A binder for this site has to solve a mixed chemical problem. The target, a secreted protein from Paracoccaceae, presents arginines, acidic residues and polar groups alongside aromatic and aliphatic side chains. Covering the nonpolar surface pays only if the polar groups buried with it find partners to replace water.

The target sequence is: MKKLSFATALALVLAAGPGSAFTASNGLQVTDQGGGTFLVAYGGKSGPRAFWCAAGDYARRVLGLRVTDNLWRMSEPPRGAGQGVIFSVSPQGAATDAGIARFGPPSGRFSVGRAQNYCNDPADMVRED

The starting design, an 89-residue minibinder, is: SARRRRRLRRRLYGFARSVRRRLRGKKTISKSEALRIVARMVGLAPDSPVSESKFLAFADAVDNASPSPEISALTFFDLLLDLIDAALQ

Structure prediction before any mutation:
């Protein structure tokens, strides 16, 4: 009589879809997209560092990733006006560029630790796009 | 070892935080000061795999980021984090 069926549990998981937003420490909203991907929505901050900050915060506090784990930007820069940026915990389909200066070959990958470092003193971050 | 990697991680991220604080309110930094800061970081992490080639690649990126003797403070910080990320791999 008290047995919870697989169908009931599955229905509850499906019903918890896009309404489950996370608010990053910099105020940007992050929404799970499934398959290890997530969207950082536009929210009045337009610089690529703000999006990486939110992605790193989500990776740490929601996904439980370590600072040495990696994140991949999925949306090719530049970001269009009002658009968000999609990130992934896996390299497949990653953008060729992170939207932030680096030395060496272009890459859409940063460590979670680097992404979190963009959350330090966000008032000093300057818009670049 | 895991213990050594944890100490290295703490040291390098702590260094990044201190650099960020020093850059607060600045729009630019001289290329020569940028390179001196990184040289200091390399000295703080003798176990670090920051090779001569990675340091030279960093120096080249700093030089190419601006036509003047100054570089954007944000661009410098981006490149510093890139070097730290490489050292922690």
């Amino acid at each position: 009589m008290k047995k919870l069926s697989f169908a009931t549990a599955l229905a509850l998981v499906l019903a918890a879809g896009p309404g489950s937003a996370f608010t990053a420490s910099n105020g940007l909203q992050v929404t799970d997209q499934g398959g290890g991907t997530f969207l950082v929505a536009y929210g009045g901050k337009s610089g690529p560092r703000a999006f990486w900050c939110a992605a790193g915060d989500y990776a740490r506090r929601v996904l439980g990733l370590r600072v040495t784990d990696n994140l991949w930007r999925m949306s090719e820069p530049p970001r269009g006006a009002g658009q968000g940026v999609i990130f992934s915990v896996s390299p497949q389909g990653a953008a060729t560029d992170a939207g932030i200066a680096r030395f060496g070959p272009p890459s859409g990958r940063f460590s979670v630790g680097r992404a979190q470092n963009y959350c330090n003193d966000p008032a000093d971050m300057v818009r670049e796009d | 070892s895991a213990r050594r990697r944890r100490r290295l991680r703490r040291r390098l991220y702590g260094f990044a935080r201190s650099v960020r604080r020093r850059l607060r309110g600045k729009k630019t930094i001289s290329k020569s000061e940028a390179l001196r800061i990184v040289a200091r970081m390399v000295g703080l992490a003798p176990d670090s795999p920051v090779s001569e080639s990675k340091f030279l690649a960093f120096a080249d990126a700093v030089d190419n980021a601006s036509p003047s003797p100054e570089i954007s403070a944000l661009t410098f910080f981006d490149l510093l984090l890139d070097l730290i990320d490489a050292a922690l791999q």

All structures and effects on binding described here are computed predictions, not laboratory measurements.

At the start, the binder's helix 4 makes most of the contacts. Its D78 and D82 pair with target arginines, while its leucines lie against the surrounding surface. Helices 1 and 3 touch the target more sparsely. Every substitution is in the binder, and each variant is made from, and compared with, the best design so far.

## Variant 1: position 85

How is D85E expected to bind relative to the starting design?

Prediction: Likely about the same.

On helix 4, D85 only grazes target F110, S111 and R114. Glutamate, one methylene longer, hydrogen-bonds to S111 and forms a salt bridge with R114. These contacts bring no clear gain, perhaps because exposed polar groups are already well served by water. The starting design stays.

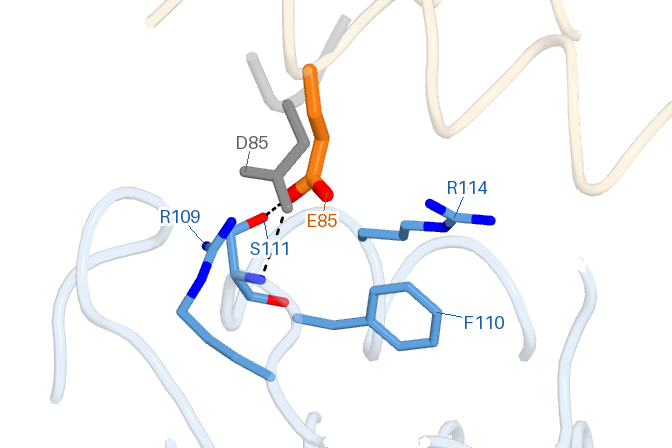
D85E near target R109, F110, S111 and R114, with the old side chain gray, the new one orange and target residues blue. Each close-up shows one of several predicted models, with close polar atoms joined by dashes; a bond that most other predictions lack is treated as absent in the text.

## Variant 2: positions 74, 77, 82 and 85

Are L74E, F77Y, D82S and D85E together helpful or harmful to the complex?

Prediction: Helpful.

All lie on helix 4. L74 rested against target R49 and M125; glutamate forms a salt bridge with R49 and a hydrogen bond to the E128 backbone. F77 hardly reached target N117, whereas tyrosine lies against M125. S82 stays against target R102 and F103 but gives up aspartate's salt bridges to R102 and R114. E85 again engages S111 and R114.

A better placement of negative charge may contribute, though no single substitution can take the credit. All four are carried forward.

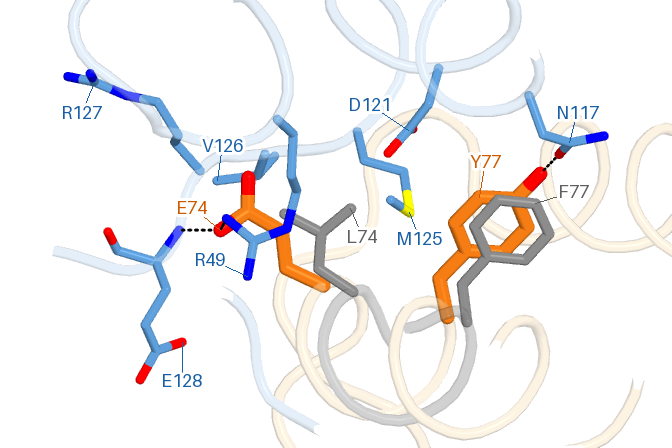
L74E and F77Y with target R49, N117, D121, M125, V126, R127 and E128.

## Variant 3: positions 39, 52 and 61

Is the combination of A39K, E52H and A61R expected to enhance or reduce affinity?

Prediction: Expected to reduce it.

Positions 39 and 52, on helices 2 and 3, make no lasting target contact before or after. On helix 3, A61 skimmed target F103; arginine lies against it and hydrogen-bonds to the R102 backbone. The contacts do not explain the loss, although added positive charge may suit an arginine-rich site poorly. The variant is dropped.

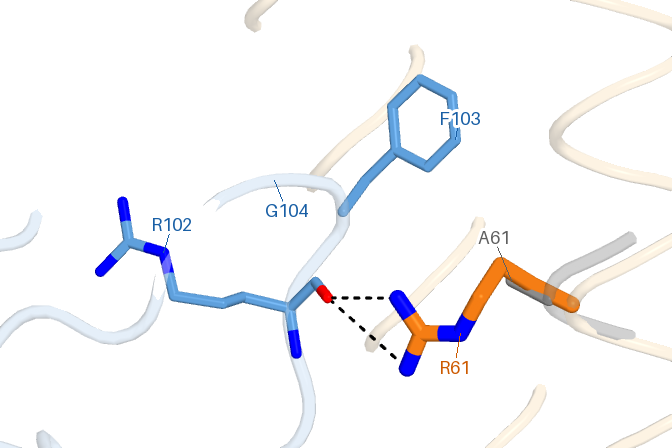
A61R with target R102, F103 and G104.

## Variant 4: position 22

Is R22A bad news for binding?

Prediction: No, neither good nor bad.

Neither arginine nor alanine at this helix 1 position engages the target, so the long, charged side chain appears dispensable. Nearby binder R20 loses its contact with target D121 at no evident cost. The substitution is not kept.

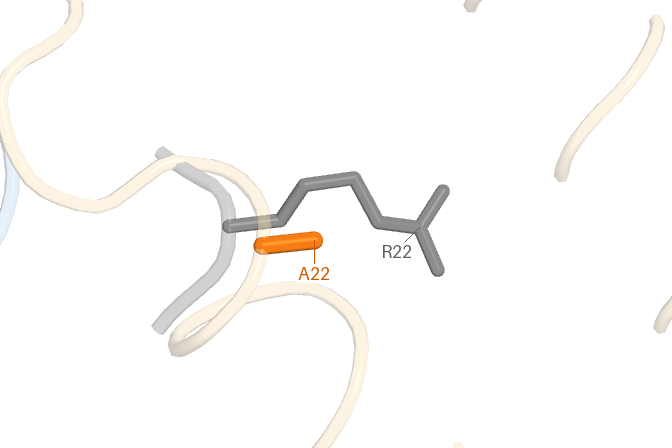
R22A, with no target residue close enough to be drawn.

## Variant 5: positions 23 and 83

Would L23F with L83K hurt the binder's grip on the target?

Prediction: Yes, it would weaken binding greatly.

L23 on helix 1 rested on target M125, and L83 on helix 4 on target F103. The variant cannot be placed reliably, so its contacts are unknown. Lysine may be a poor replacement for leucine beside an aromatic ring, or phenylalanine may crowd position 23. Both are discarded.

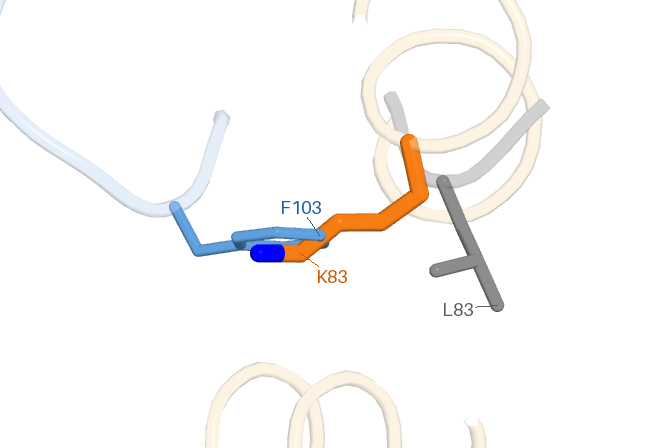
L83K near target F103, with the variant overlaid on the earlier design's pose.

## Variant 6: position 81

How is L81F expected to compare with the best design so far?

Prediction: Likely severely impaired.

L81, on helix 4, nestles against target R114, N117 and Y118. With phenylalanine, no dependable binding arrangement emerges. Both side chains are hydrophobic, so the likely problem is shape: a broad, rigid ring may not sit as leucine does. L81 stays.

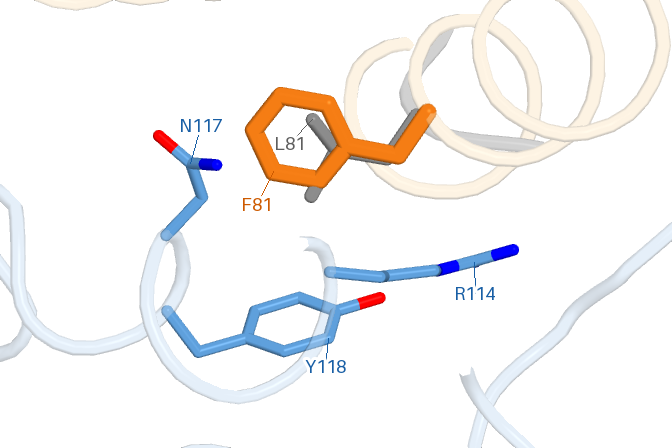
L81F with target R114, N117 and Y118.

## Variant 7: position 26

Is K26V harmful or helpful to the complex?

Prediction: Neither; roughly neutral.

K26, in a binder loop, only brushes target V126, and valine makes no lasting contact. The salt bridge from binder R24 to target D124 disappears, as does binder K27's contact with V126, suggesting that this edge contributes little. The best design so far stands.

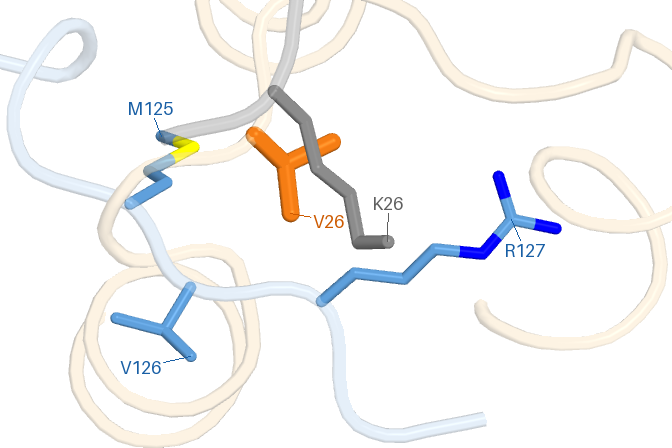
K26V near target M125, V126 and R127.

## Variant 8: positions 20, 26 and 81

Should R20K, K26M and L81K together enhance or reduce affinity?

Prediction: Expected to reduce it sharply.

R20 on helix 1 hydrogen-bonded to the backbone of target N120 and touched D121, while K26 was peripheral. The variant's position on the target is uncertain. L81K is a plausible cause, since it puts a positive charge in a close-fitting spot beside target R114, but it is not tested alone. None is kept.

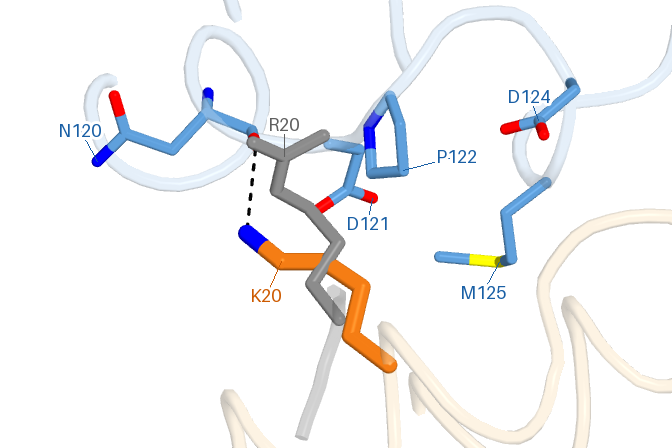
R20K with target N120, D121, P122, D124 and M125.

## Variant 9: positions 20, 72, 79 and 81

Are R20K, S72T, L79Q and L81F bad news for binding?

Prediction: Yes, very bad news.

Besides altering R20 and L81, this changes S72, a strand residue that hydrogen-bonded to target E128, and L79, which lay against target A101 and R102 from helix 4. No trustworthy arrangement results. L81F alone gave a similarly large predicted loss, so little can be learned about the others. The set is dropped.

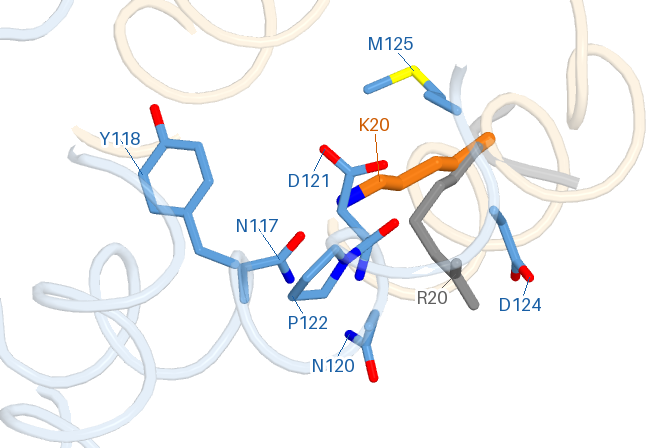
R20K near target N117, Y118, N120, D121, P122, D124 and M125, with the variant overlaid on the earlier design's pose.

## Variant 10: positions 23, 26 and 81

Would L23I, K26D and L81D hurt the binder's grip?

Prediction: Yes, they would weaken it severely.

L23 touched target M125 and K26 skimmed V126; the variant's contacts cannot be read with confidence. Aspartate at 81 might seem a natural partner for target R114, but it removes leucine's nonpolar surface and is costly to bury. That could account for the result, though the other substitutions may contribute. None goes forward.

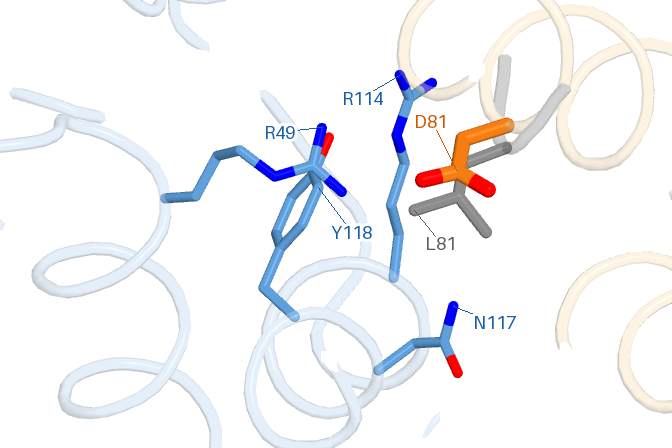
L81D with target R49, R114, N117 and Y118.

## Variant 11: positions 23 and 26

How should L23D with K26F compare with the best design so far?

Prediction: Likely comparable.

Neither new side chain engages the target, so position 23 loses its contact with M125. Binder R24 and G25 also release target D124, while binder R17 and Y77 gain hydrogen bonds to N117. Leucine at 23 thus seems inessential, which shifts suspicion toward L83K and L81D in variants 5 and 10. The pair is not kept.

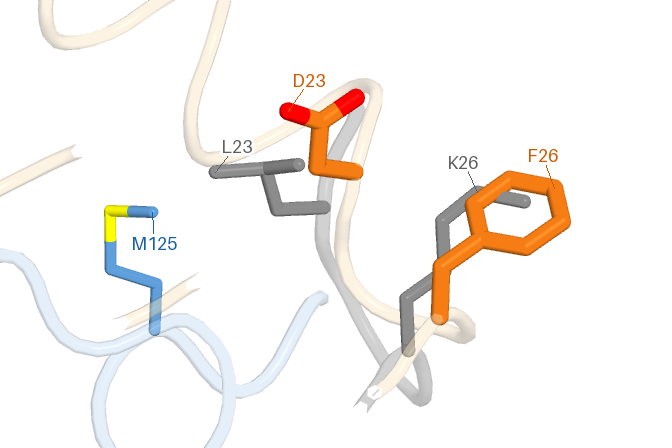
L23D and K26F near target M125.

## Variant 12: positions 20 and 77

Are R20K and Y77W together harmful or helpful?

Prediction: Neither; about neutral.

Lysine loses arginine's hydrogen bond to the target N120 backbone but still touches N120, and now M125. At 77, the larger tryptophan ring leaves target M125 for Y118, D121 and P122. Lysine at 20 is tolerated in this company, which points further toward position 81 in variants 8 and 9. The best design so far is unchanged.

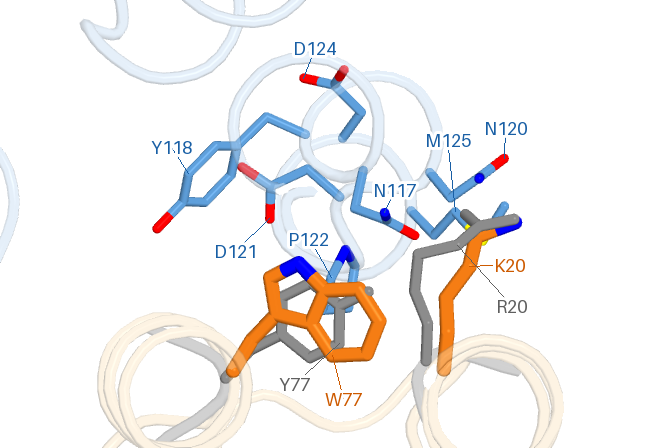
R20K and Y77W with target N117, Y118, N120, D121, P122, D124 and M125.

## Variant 13: positions 35, 57 and 76

Are L35R, A57R and F76L expected to enhance or reduce affinity?

Prediction: Expected to enhance it.

These positions, on helices 2, 3 and 4, have no lasting target contact before or after. Elsewhere, binder R17 and Y77 gain hydrogen bonds to target N117, and Y77 meets Y118, while contacts with D124 and M125 are lost. Variant 11 made a similar exchange without a predicted gain, so contacts alone do not explain this one. Added positive charge is evidently not always a liability. All three are carried forward.

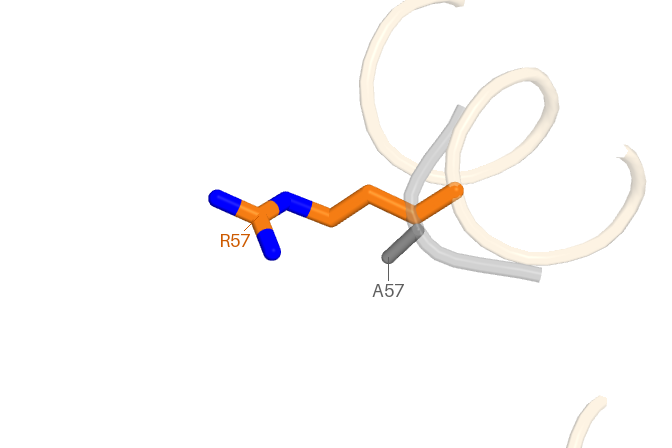
A57R, with no target residue close enough to be drawn.

## Variant 14: position 63

Is D63M bad news for binding?

Prediction: No, it is good news.

Neither side chain at this helix 3 position engages the target. Yet binder K54 and F55 now reach target F103, and binder F58 reaches A101, while binder A61 and L79 leave F103. Replacing a charge with a nonpolar, helix-friendly residue may change how helix 3 settles against this loop. D63M is kept.

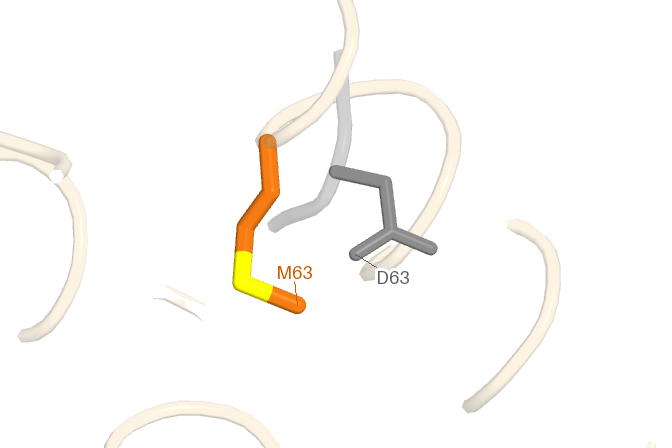
D63M, with the old binder overlaid on the new pose and no target residue close enough to be drawn.

## Variant 15: positions 81 and 86

Would L81I with A86I hurt the binder's grip?

Prediction: Yes, it would weaken binding greatly.

On helix 4, L81 fitted against target R114, N117 and Y118, and A86 against F103. The variant finds no convincing placement. Isoleucine branches next to the backbone, which may spoil the fit at 81, and its bulk may crowd F103 at 86. Either could be responsible, and both are discarded.

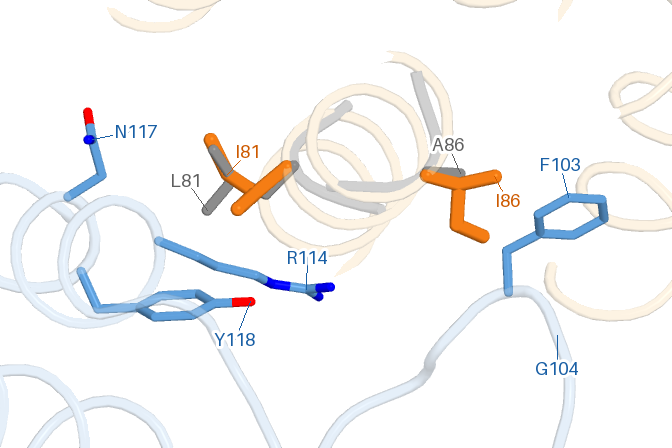
L81I and A86I near target F103, G104, R114, N117 and Y118, with the variant overlaid on the earlier design's pose.

## Variant 16: positions 51 and 55

How is S51D with F55L expected to compare with the best design so far?

Prediction: Likely improved.

Loop position 51 stays clear of the target. On helix 3, leucine preserves phenylalanine's contact with target F103, and binder V50 joins it there. Binder Y13 and S82 gain contacts with target R114 and R102, respectively, although binder E85 loses a salt bridge to R109. The smaller leucine may let neighbors gather around F103, or aspartate may steady the start of helix 3. Both are carried forward.

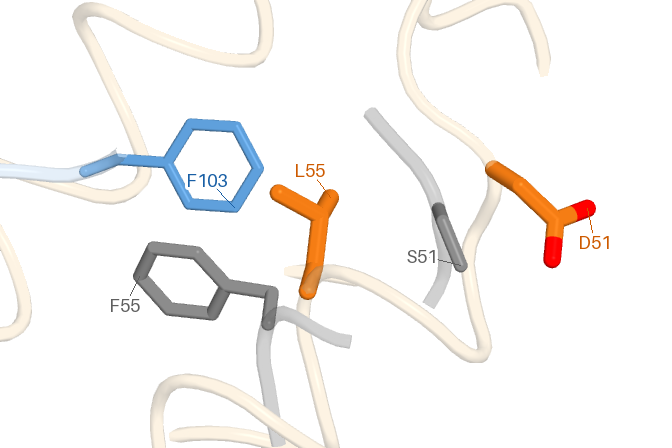
S51D and F55L with target F103.

## Variant 17: positions 17, 77 and 81

Are R17K, Y77L and L81F harmful or helpful to the complex?

Prediction: Very harmful.

R17 on helix 1 hydrogen-bonded to target N117; lysine scarcely reaches it. Y77 bonded to the N117 backbone and lay against Y118; leucine, lacking a hydroxyl, touches P122 instead. F81 keeps leucine's partners, but the binder shifts on the target. Lost hydrogen bonds may matter, though L81F was already damaging by itself in an earlier prediction. The variant is dropped.

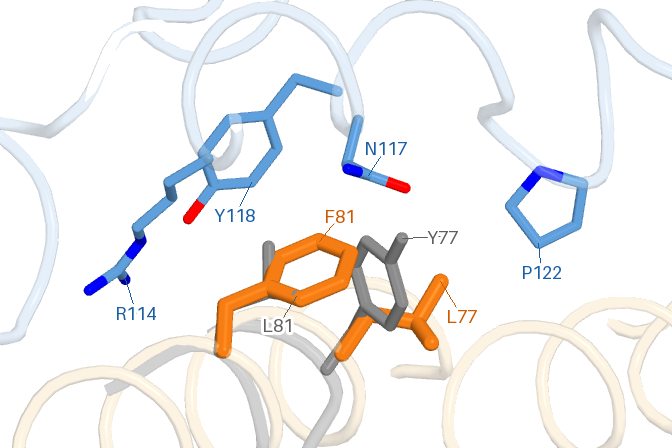
Y77L and L81F with target R114, N117, Y118 and P122.

## Variant 18: positions 9, 58 and 74

Should R9K, F58L and E74D together enhance or reduce affinity?

Prediction: Expected to reduce it greatly.

R9 on helix 1 lay against target V67 and formed a salt bridge with E128; lysine merely grazes V67. On helix 3, F58 covered target R102 and F103, while leucine reaches only F103. D74 retains the salt bridge to target R49. The binder shifts, and its Y13 and R17 lose hydrogen bonds. Each replacement is smaller, so lost reach may matter even when chemical character is conserved. None is kept.

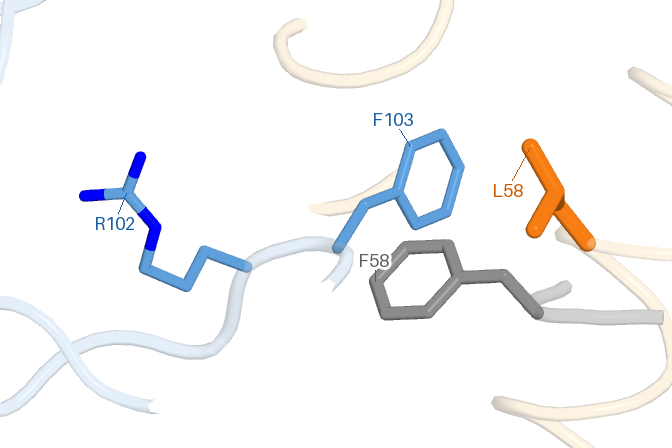
F58L with target R102 and F103.

## Variant 19: positions 24 and 55

Are R24D and L55N bad news for binding?

Prediction: Yes, very bad news.

Loop position 24 has no lasting target contact with either side chain. L55 lay against target F103, which asparagine hardly touches. Since phenylalanine and leucine both maintain that contact, losing nonpolar surface is the likelier cause, though the charge reversal at 24 cannot be excluded. Both are discarded.

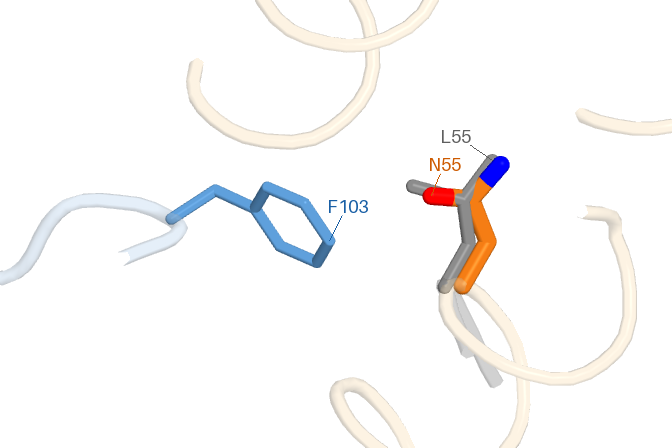
L55N with target F103.

## The resulting design

The best design overall is variant 16, carrying L35R, S51D, F55L, A57R, D63M, L74E, F76L, F77Y, D82S and D85E. It is predicted to bind far better than the starting design, with a confidently modelled interface.

Its sequence is: SARRRRRLRRRLYGFARSVRRRLRGKKTISKSEARRIVARMVGLAPDSPVDESKLLRFADAVMNASPSPEISAETLYDLLLSLIEAALQ

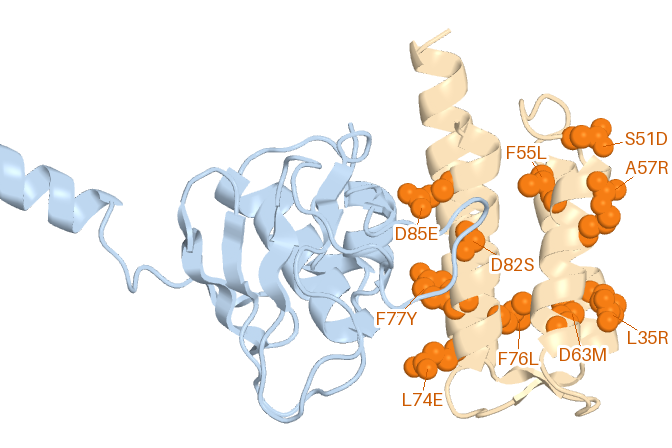
The final complex, with the target pale blue, the binder pale orange and side chains that differ from the start shown as orange spheres.

## What this target wants

The predictions favor a binder whose helix 4 sets leucine at 81 against target R114, N117 and Y118. Acidic residues flank it: E74 and D78 pair with target R49, and E85 with R114 and S111. Binder Y77 offers a ring for target Y118 and a hydroxyl for the N117 backbone, while the small, polar S82 bonds to A101 and R114.

Around target F103, the predictions favor nonpolar side chains, supplied by binder V50, L55, F58 and A86. From helix 1, long side chains complete the interface: R9 reaches target E128, Y13 lies along G113, R114 and N117, and R17 and R20 hydrogen-bond around N117. Methionine at 63 is favored despite making no direct contact, whereas positions 22, 23 and 26 appear permissive.

The clearest thing to avoid is replacing L81: every variant that does so is predicted to bind far worse, although only phenylalanine is tested alone. On evidence from combined substitutions, the predictions also disfavor polar or charged residues at 55 and 83, extra bulk at 86, and shortening the side chains at 9, 58 and 74 together.